Side-chain replacements in a minibinder against a probable chorismate pyruvate-lyase

The target was a probable chorismate pyruvate-lyase from Vibrio.

Target sequence: MNQMIALYLSALRQVEWQQPETFHFPTQIARDWLLEQGSLSRLLETYCQQLNVDLFHNEVVLVDQLDDQEVALLAEEQCLLRKVVLNGDGAAWILGRTLIPQSSLSDQPHDLTRQGEVPLGITVFSSEAVRRDALQVGWAETPQGVLLARRSRLWMNHKPMLVAELFLPSAPVYTKESV

Starting minibinder sequence: MDLLELLKKFLKKLEDALEEVKDSDPEYLEFLKELLEVFLEFAEEAMELEADGKEEEAKRWKKMFESFFEEVLEDFESFLKRQRKQDKDERDDH

Predicted complex (target, then binder):
Amino acid sequence: MNQMIALYLSALRQVEWQQPETFHFPTQIARDWLLEQGSLSRLLETYCQQLNVDLFHNEVVLVDQLDDQEVALLAEEQCLLRKVVLNGDGAAWILGRTLIPQSSLSDQPHDLTRQGEVPLGITVFSSEAVRRDALQVGWAETPQGVLLARRSRLWMNHKPMLVAELFLPSAPVYTKESV
Amino acid sequence: MDLLELLKKFLKKLEDALEEVKDSDPEYLEFLKELLEVFLEFAEEAMELEADGKEEEAKRWKKMFESFFEEVLEDFESFLKRQRKQDKDERDDH
């Protein structure tokens, strides 16, 4: 992990989450990316030759390391905390922070503790019992500017996990279109 | 938490890191040194904002830094757990 990734993680943790209905999307492109219901990883793959995952954190965290909203969306129990960067053709695009409650790790078709550098979204969305709810959006404020972020609860095999995603400066979501 | 307490906490953790890492992972050691420079820059900015009477901006800056520092500590603790496991495995080899 470098100091920029730590700064981005801090910004992601400080987001004031809003409902999509009240959020002012800066562009239609931003709206489409933030409201994507399927696998973000599969969408990103359409924009690059190679999507690469840098896994830099995969550890259990205790309940006192979770904030009140995280507990309310999940459960009051320890979680596996997974932190990744998704890179498209060597450019950093998405910073992901995922919380998986201990009870959500059991009885899964895939061992979620051992996903390594496989994009978690690919594993999750290959399951028949996958759905998304509690989608929230917001701005992550950094000293260099504001970045788009989203957070949602994913259900895999009827067990929840919380996925927060920060769209890094090089991400396709920020592409300017000629009109 | 006030800035001095954050500095003391960081320096104590940095001392522990230097003892554990010095011969094992020079790249992570360099990362920790770079973080100290970033920490000092944050501290200077917060003091300048307070001196200029920009108290609300200084408060937001300190909160951002505190959260940044917590992320660094979380990564450092994870690194130490991996390092201790690696050292144990090497000690068990012939």
């Amino acid at each position: 992990m470098n100091q920029m990734i730590a700064l981005y993680l801090s910004a992601l943790r400080q987001v004031e989450w809003q409902q999509p209905e009240t959020f002012h999307f800066p562009t239609q492109i931003a709206r489409d990316w933030l409201l994507e219901q399927g696998s973000l990883s599969r969408l990103l793959e359409t924009y690059c030759q190679q999507l690469n995952v840098d896994l830099f954190h995969n550890e259990v965290v205790l309940v006192d390391q979770l904030d009140d909203q995280e507990v309310a969306l999940l459960a009051e129990e320890q979680c596996l905390l997974r932190k990744v960067v998704l890179n498209g053709d060597g450019a950093a695009w998405i910073l992901g922070r995922t919380l998986i409650p201990q009870s959500s790790l059991s009885d899964q078709p895939h061992d979620l503790t051992r996903q390594g550098e496989v994009p978690l979204g690919i594993t999750v969305f290959s399951s028949e019992a996958v759905r998304r709810d509690a989608l929230q959006v917001g701005w992550a404020e950094t000293p260099q500017g504001v970045l788009l972020a989203r957070r949602s609860r994913l259900w895999m095999n009827h067990k929840p996990m919380l996925v927060a995603e920060l769209f890094l400066p090089s991400a396709p979501v920020y592409t300017k279109e000629s009109v | 938490m006030d800035l001095l307490e954050l500095l003391k906490k960081f320096l104590k953790k940095l001392e522990d890191a230097l003892e554990e890492v010095k011969d094992s992972d020079p790249e992570y050691l360099e990362f920790l040194k770079e973080l100290l420079e970033v920490f000092l820059e944050f501290a200077e900015e917060a003091m300048e904002l307070e001196a200029d009477g920009k108290e609300e901006e200084a408060k937001r800056w300190k909160k951002m830094f505190e959260s940044f520092f917590e992320e660094v500590l979380e990564d450092f603790e994870s690194f130490l757990k991996r390092q201790r496991k690696q050292d144990k495995d090497e000690r068990d080899d012939h």

All structures and binding effects described here were computed, and only experiments could confirm them.

1. The replacement D75->L, in helix 3 of the binder, ranked lower than the starting design, which remained the running best. It exchanged a short acidic side chain for a branched hydrophobic one. Neither design could be placed on the target with confidence, so no contacts were available to explain the difference.

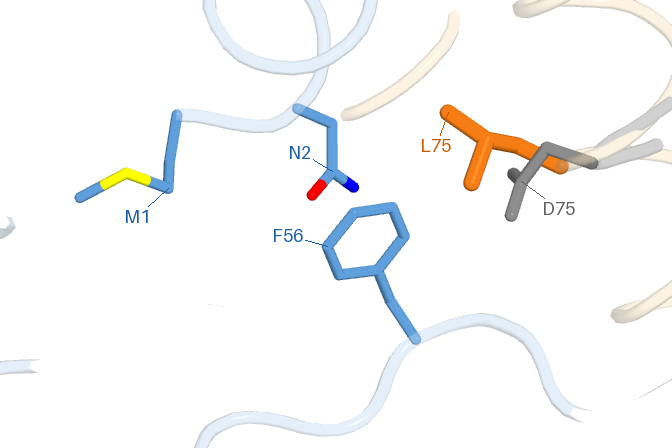
Binder replacement D75->L with target M1, N2 and F56; in the close-ups the old side chain is gray, the new one orange and the target's residues blue. Dashes in these pictures mark polar contacts in a single prediction; only those that persist from model to model count as bonds in the text.

2. E71->L, one turn earlier in the same helix, underperformed the starting design in silico and was dropped. Here too a carboxylate gave way to leucine, which can form neither salt bridges nor side-chain hydrogen bonds. The binding mode was uncertain before and after, so the added hydrophobic surface had not settled the binder on a site.

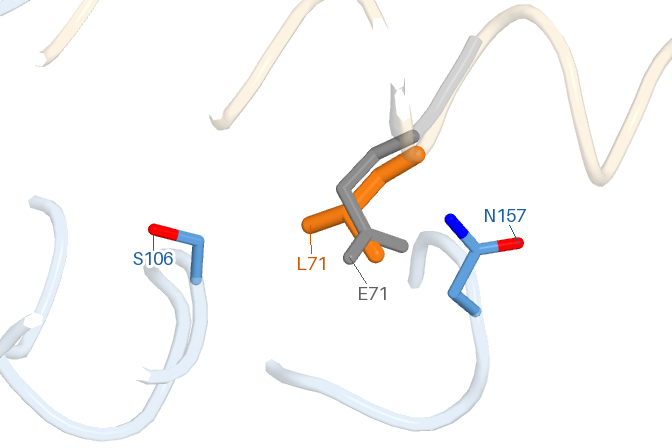
Binder replacement E71->L with target S106 and N157, the old binder laid onto the new pose.

3. Placing tyrosine in helix 3 with M64->Y was predicted to be harmful relative to the starting design. A flexible, nonpolar side chain became a rigid aromatic ring ending in a hydroxyl group. With no reliable complex for either design, the cost could not be assigned to the ring or to its polar tip. Methionine was retained.

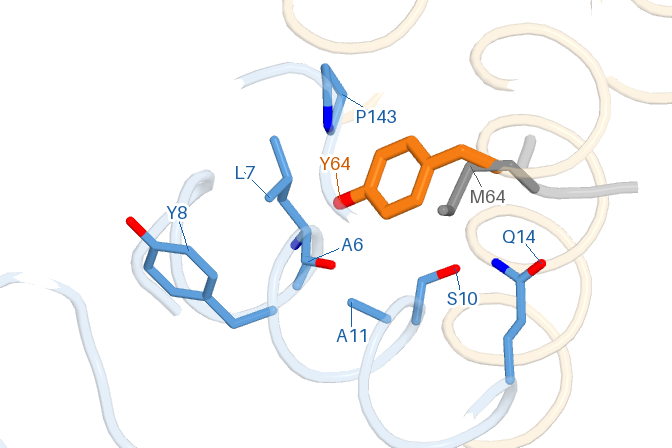
Binder replacement M64->Y with target residues including L7, S10, A11 and P143.

4. The variant carrying E74->Q, also in helix 3, ranked lower than the starting design. Glutamine kept the length of glutamate but removed its negative charge. The binder's position on the target again remained unresolved, leaving the result without a structural explanation, and the starting sequence was carried forward.

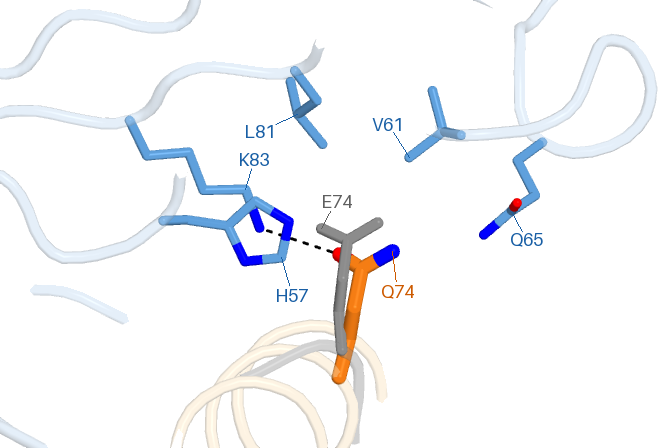
Binder replacement E74->Q with target H57, V61, Q65, L81 and K83.

5. With S67->T in helix 3, the variant outperformed the starting design in silico and became the running best. Whereas the serine design had no dependable placement, binder T67 lay against target S10 and R13 and formed a hydrogen bond to target Q14, all in the helix near the target's N-terminus. Threonine keeps the hydroxyl of serine and adds a methyl group. That small addition plausibly improved the fit against this helix while preserving the ability to pair with a polar neighbour.

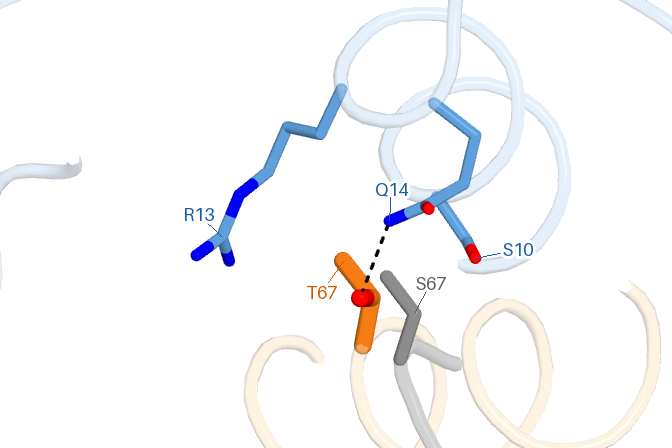
Binder replacement S67->T with target S10, R13 and Q14.

6. The charge reversal E70->R, in helix 3, ranked far lower than the running best and was discarded. Binder E70 had formed a salt bridge with target R13, whereas the arginine variant no longer had a well-defined binding mode. The likely reason was that an attraction between opposite charges had been removed and a positive charge brought near the target's arginine.

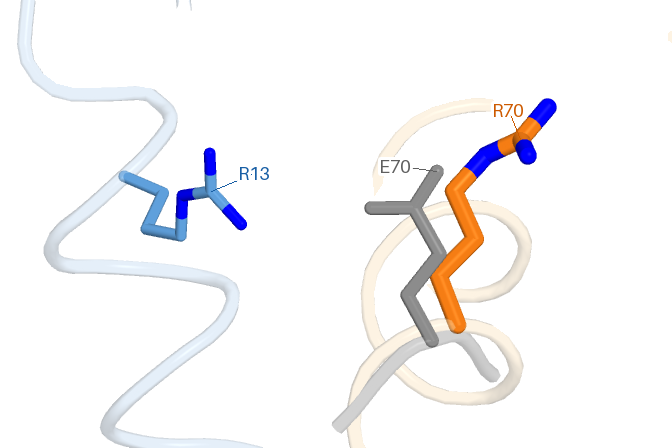
Binder replacement E70->R with target R13.

7. Shortening the neighbouring side chain with E71->D was predicted to be very harmful, and the running best stood. Binder E71 had rested against target A6 and L9 while forming salt bridges with target R13 and K83, linking a helix and a strand of the target. With aspartate, the complex could not be modelled confidently. Because the charge was unchanged, the extra methylene of glutamate was probably needed for reach and packing. The earlier result with leucine, although obtained before T67 was present, was consistent with a need for the charge as well.

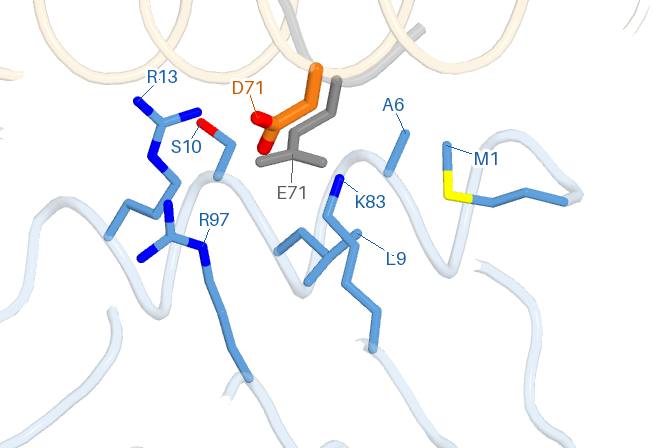
Binder replacement E71->D with target residues including A6, L9, R13 and K83, the variant laid onto the earlier design's pose.

8. E74->I, in helix 3, underperformed the running best in silico by a wide margin and was not kept. Binder E74 had contacted target H57 and formed a salt bridge with target K83, both in strands, while the isoleucine variant lacked a trustworthy placement. Isoleucine removed the charge and introduced a β-branched hydrophobic group beside polar target residues. This variant alone could not separate those effects.

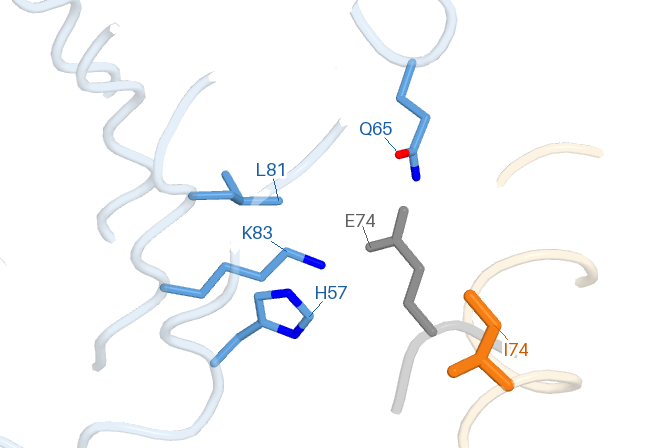
Binder replacement E74->I with target H57, Q65, L81 and K83.

9. M64->F was predicted to be helpful, and it joined T67 in the running best. Binder M64 had packed against target S10 and A11, with a backbone hydrogen bond to S10. Phenylalanine preserved these interactions and also reached target L7 and P143, suggesting that its broad ring covered this nonpolar patch more fully. Tyrosine had ranked lower at the same position, perhaps because its hydroxyl was poorly accommodated. However, that variant lacked T67, so the two rings were not compared directly.

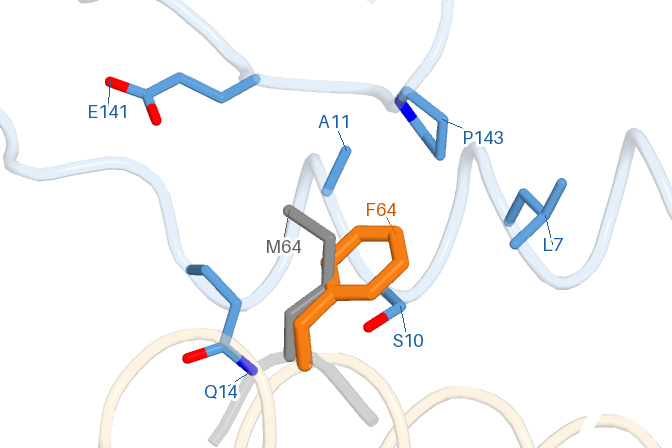
Binder replacement M64->F with target residues including L7, S10, A11 and P143.

10. The truncation E74->A ranked about level with the running best, which kept its glutamate. Alanine gave up the packing on target H57 and the salt bridge with target K83 and made no persistent contact of its own, while binder S78 gained a hydrogen bond to target E59. Either the glutamate contributed little or the new bond compensated for it. Loss of charge alone therefore seemed insufficient to explain the earlier results at this position. Isoleucine may have suffered from its branched shape, while the result for glutamine remained unexplained.

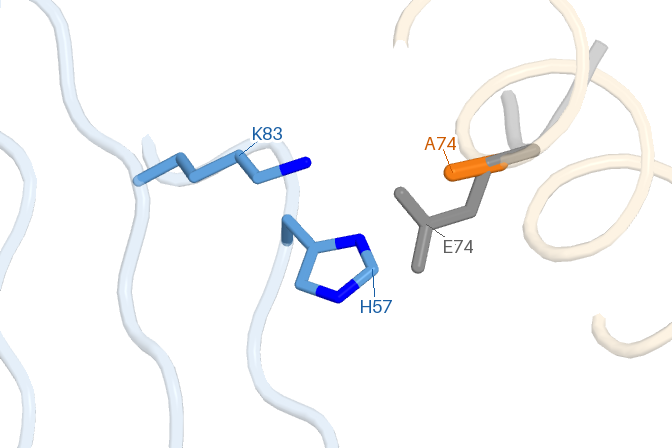
Binder replacement E74->A with target H57 and K83.

11. The variant with F64->A ranked far lower than the running best, so phenylalanine stayed. Binder A64 retained the backbone hydrogen bond to target S10 but lost the packing against target L7, S10, A11 and P143. Since the hydrogen bond survived, the value of this position appeared to lie mainly in the surface covered by its side chain, which a methyl group was too small to supply.

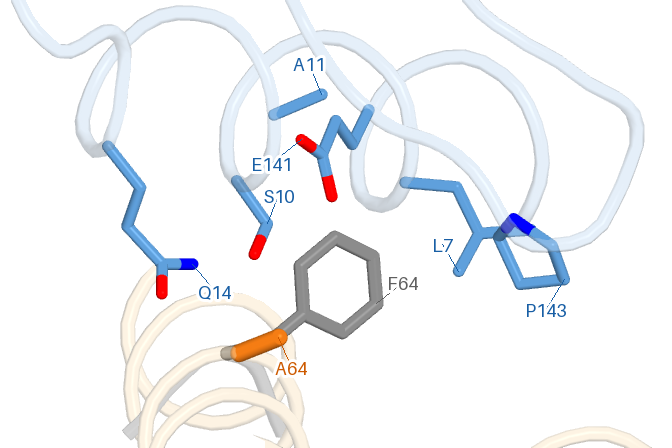
Binder replacement F64->A with target residues including L7, S10, A11 and P143.

12. F68->M, in helix 3, was predicted to be harmless but offered no clear gain, and the running best was unchanged. Binder F68 had contacted target Q3, A6 and L7, of which methionine kept A6 and L7. Elsewhere, binder F31, L35 and F42 gained packing on target N2, Q3 and P143, respectively, while binder F64 lost target P143 and binder E71 lost target A6. A flexible hydrophobic side chain could apparently stand in for the ring, with gains and losses across the interface roughly cancelling.

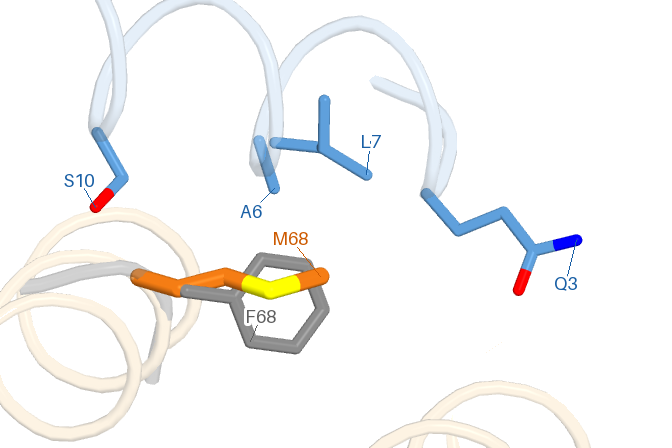
Binder replacement F68->M with target Q3, A6, L7 and S10.

13. With D75->V in helix 3, the variant greatly underperformed the running best in silico and was set aside. Binder D75 had lain against target M1, whereas valine only grazed target N2. Together with the earlier leucine result, this suggested that a small polar side chain suited the target's N-terminal end better than a branched hydrophobic one. The modest change in contacts did not fully explain the size of the drop.

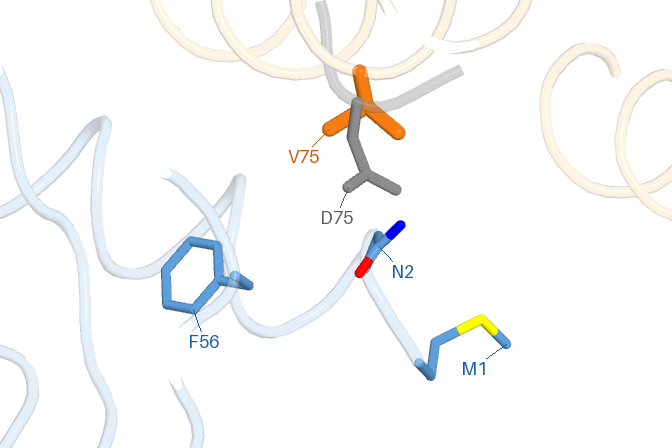
Binder replacement D75->V with target M1, N2 and F56.

14. L35->S, in helix 2, ranked far higher than the running best and was carried forward with F64 and T67. Binder L35 had made no lasting contact with the target, and serine itself only brushed target Q3. The gains appeared at neighbouring binder residues: F31 now packed against target N2, and E34 both packed against target Q3 and hydrogen-bonded to it. The benefit was therefore probably indirect, with a smaller, polar side chain allowing helix 2 to settle against the target's N-terminal residues.

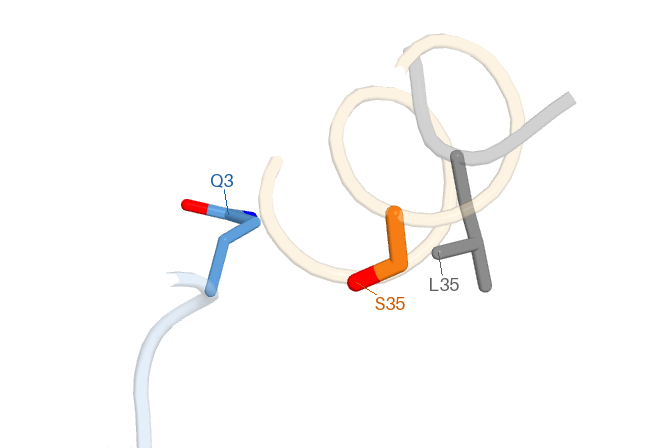
Binder replacement L35->S with target Q3.

15. Further along helix 2, F42->L performed about as well as the running best in silico and was not adopted. Binder F42 had rested on target L7 and P143, whereas leucine made only marginal contact with P143. Binder F68 also lost its packing on target Q3. That these losses cost so little suggested that position 42 played a supporting role at a patch also covered by binder F64.

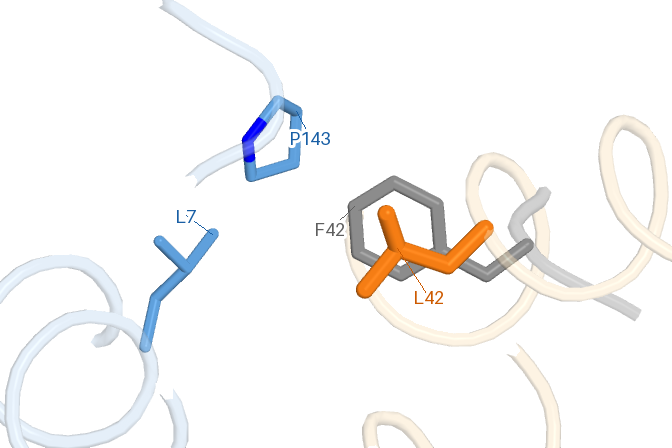
Binder replacement F42->L with target L7 and P143.

16. Introducing proline into helix 3 with E70->P was predicted to be very harmful relative to the running best, and glutamate was retained. The replacement removed the side chain that had formed a salt bridge with target R13, and the binder could no longer be positioned reliably. Proline lacks a backbone amide hydrogen and may also have distorted the helix. Both arginine and proline eliminated the pairing with R13, which supported its importance, although each brought a possible penalty of its own.

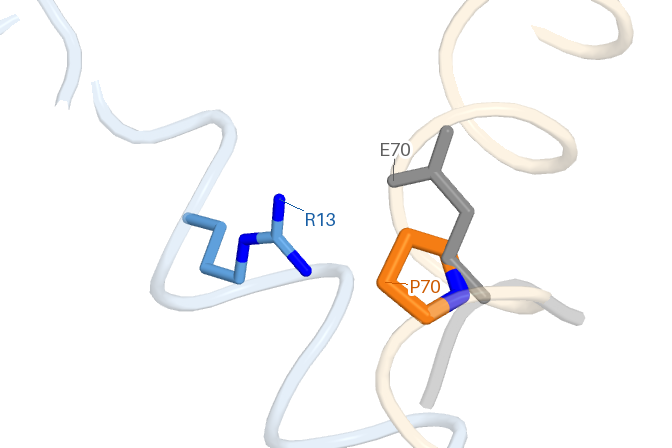
Binder replacement E70->P with target R13, the variant laid onto the earlier design's pose.

The best design overall combined S67->T, M64->F and L35->S. It ranked far higher than the starting design, and its interface was predicted with confidence.

Final sequence: MDLLELLKKFLKKLEDALEEVKDSDPEYLEFLKESLEVFLEFAEEAMELEADGKEEEAKRWKKFFETFFEEVLEDFESFLKRQRKQDKDERDDH

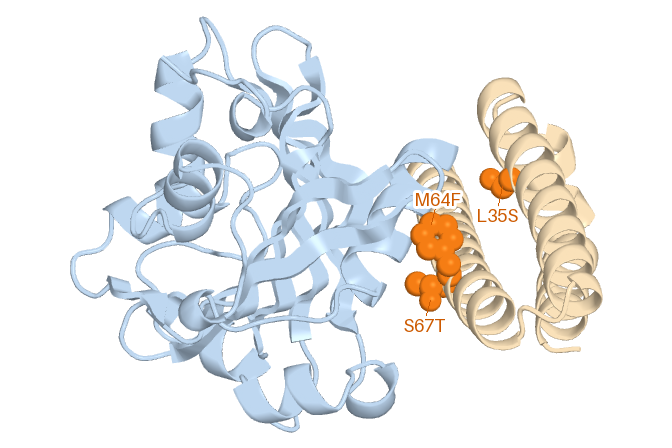
The whole final complex, with the target pale blue, the binder pale orange and the side chains that differ from the start (S35, F64 and T67) as orange spheres.

Taken together, the predictions favored a binder whose helix 3 lay against the target's N-terminal helix and matched both its nonpolar and its charged surfaces. At binder position 64 they favored phenylalanine, covering target L7, A11 and P143, and at position 67 threonine, fitting against target S10 and R13 and hydrogen-bonding to target Q14. Glutamates were preferred at binder positions 70 and 71, the first pairing with target R13 and the second long enough to reach both target R13 and K83. Near the target's first residues, the predictions favored aspartate at binder position 75 and a small polar serine at position 35, with binder F31 and E34 making the nearby contacts. There was more latitude at binder positions 42, 68 and 74, which accepted leucine, methionine and alanine, respectively, in separate variants.

The predictions disfavored trimming binder position 64 to alanine, placing arginine or proline at 70, shortening the glutamate at 71, and introducing β-branched hydrophobic residues at 74 or 75. Tyrosine at 64, leucine at 71 or 75 and glutamine at 74 also ranked lower, though only in the starting design, whose binding mode was uncertain.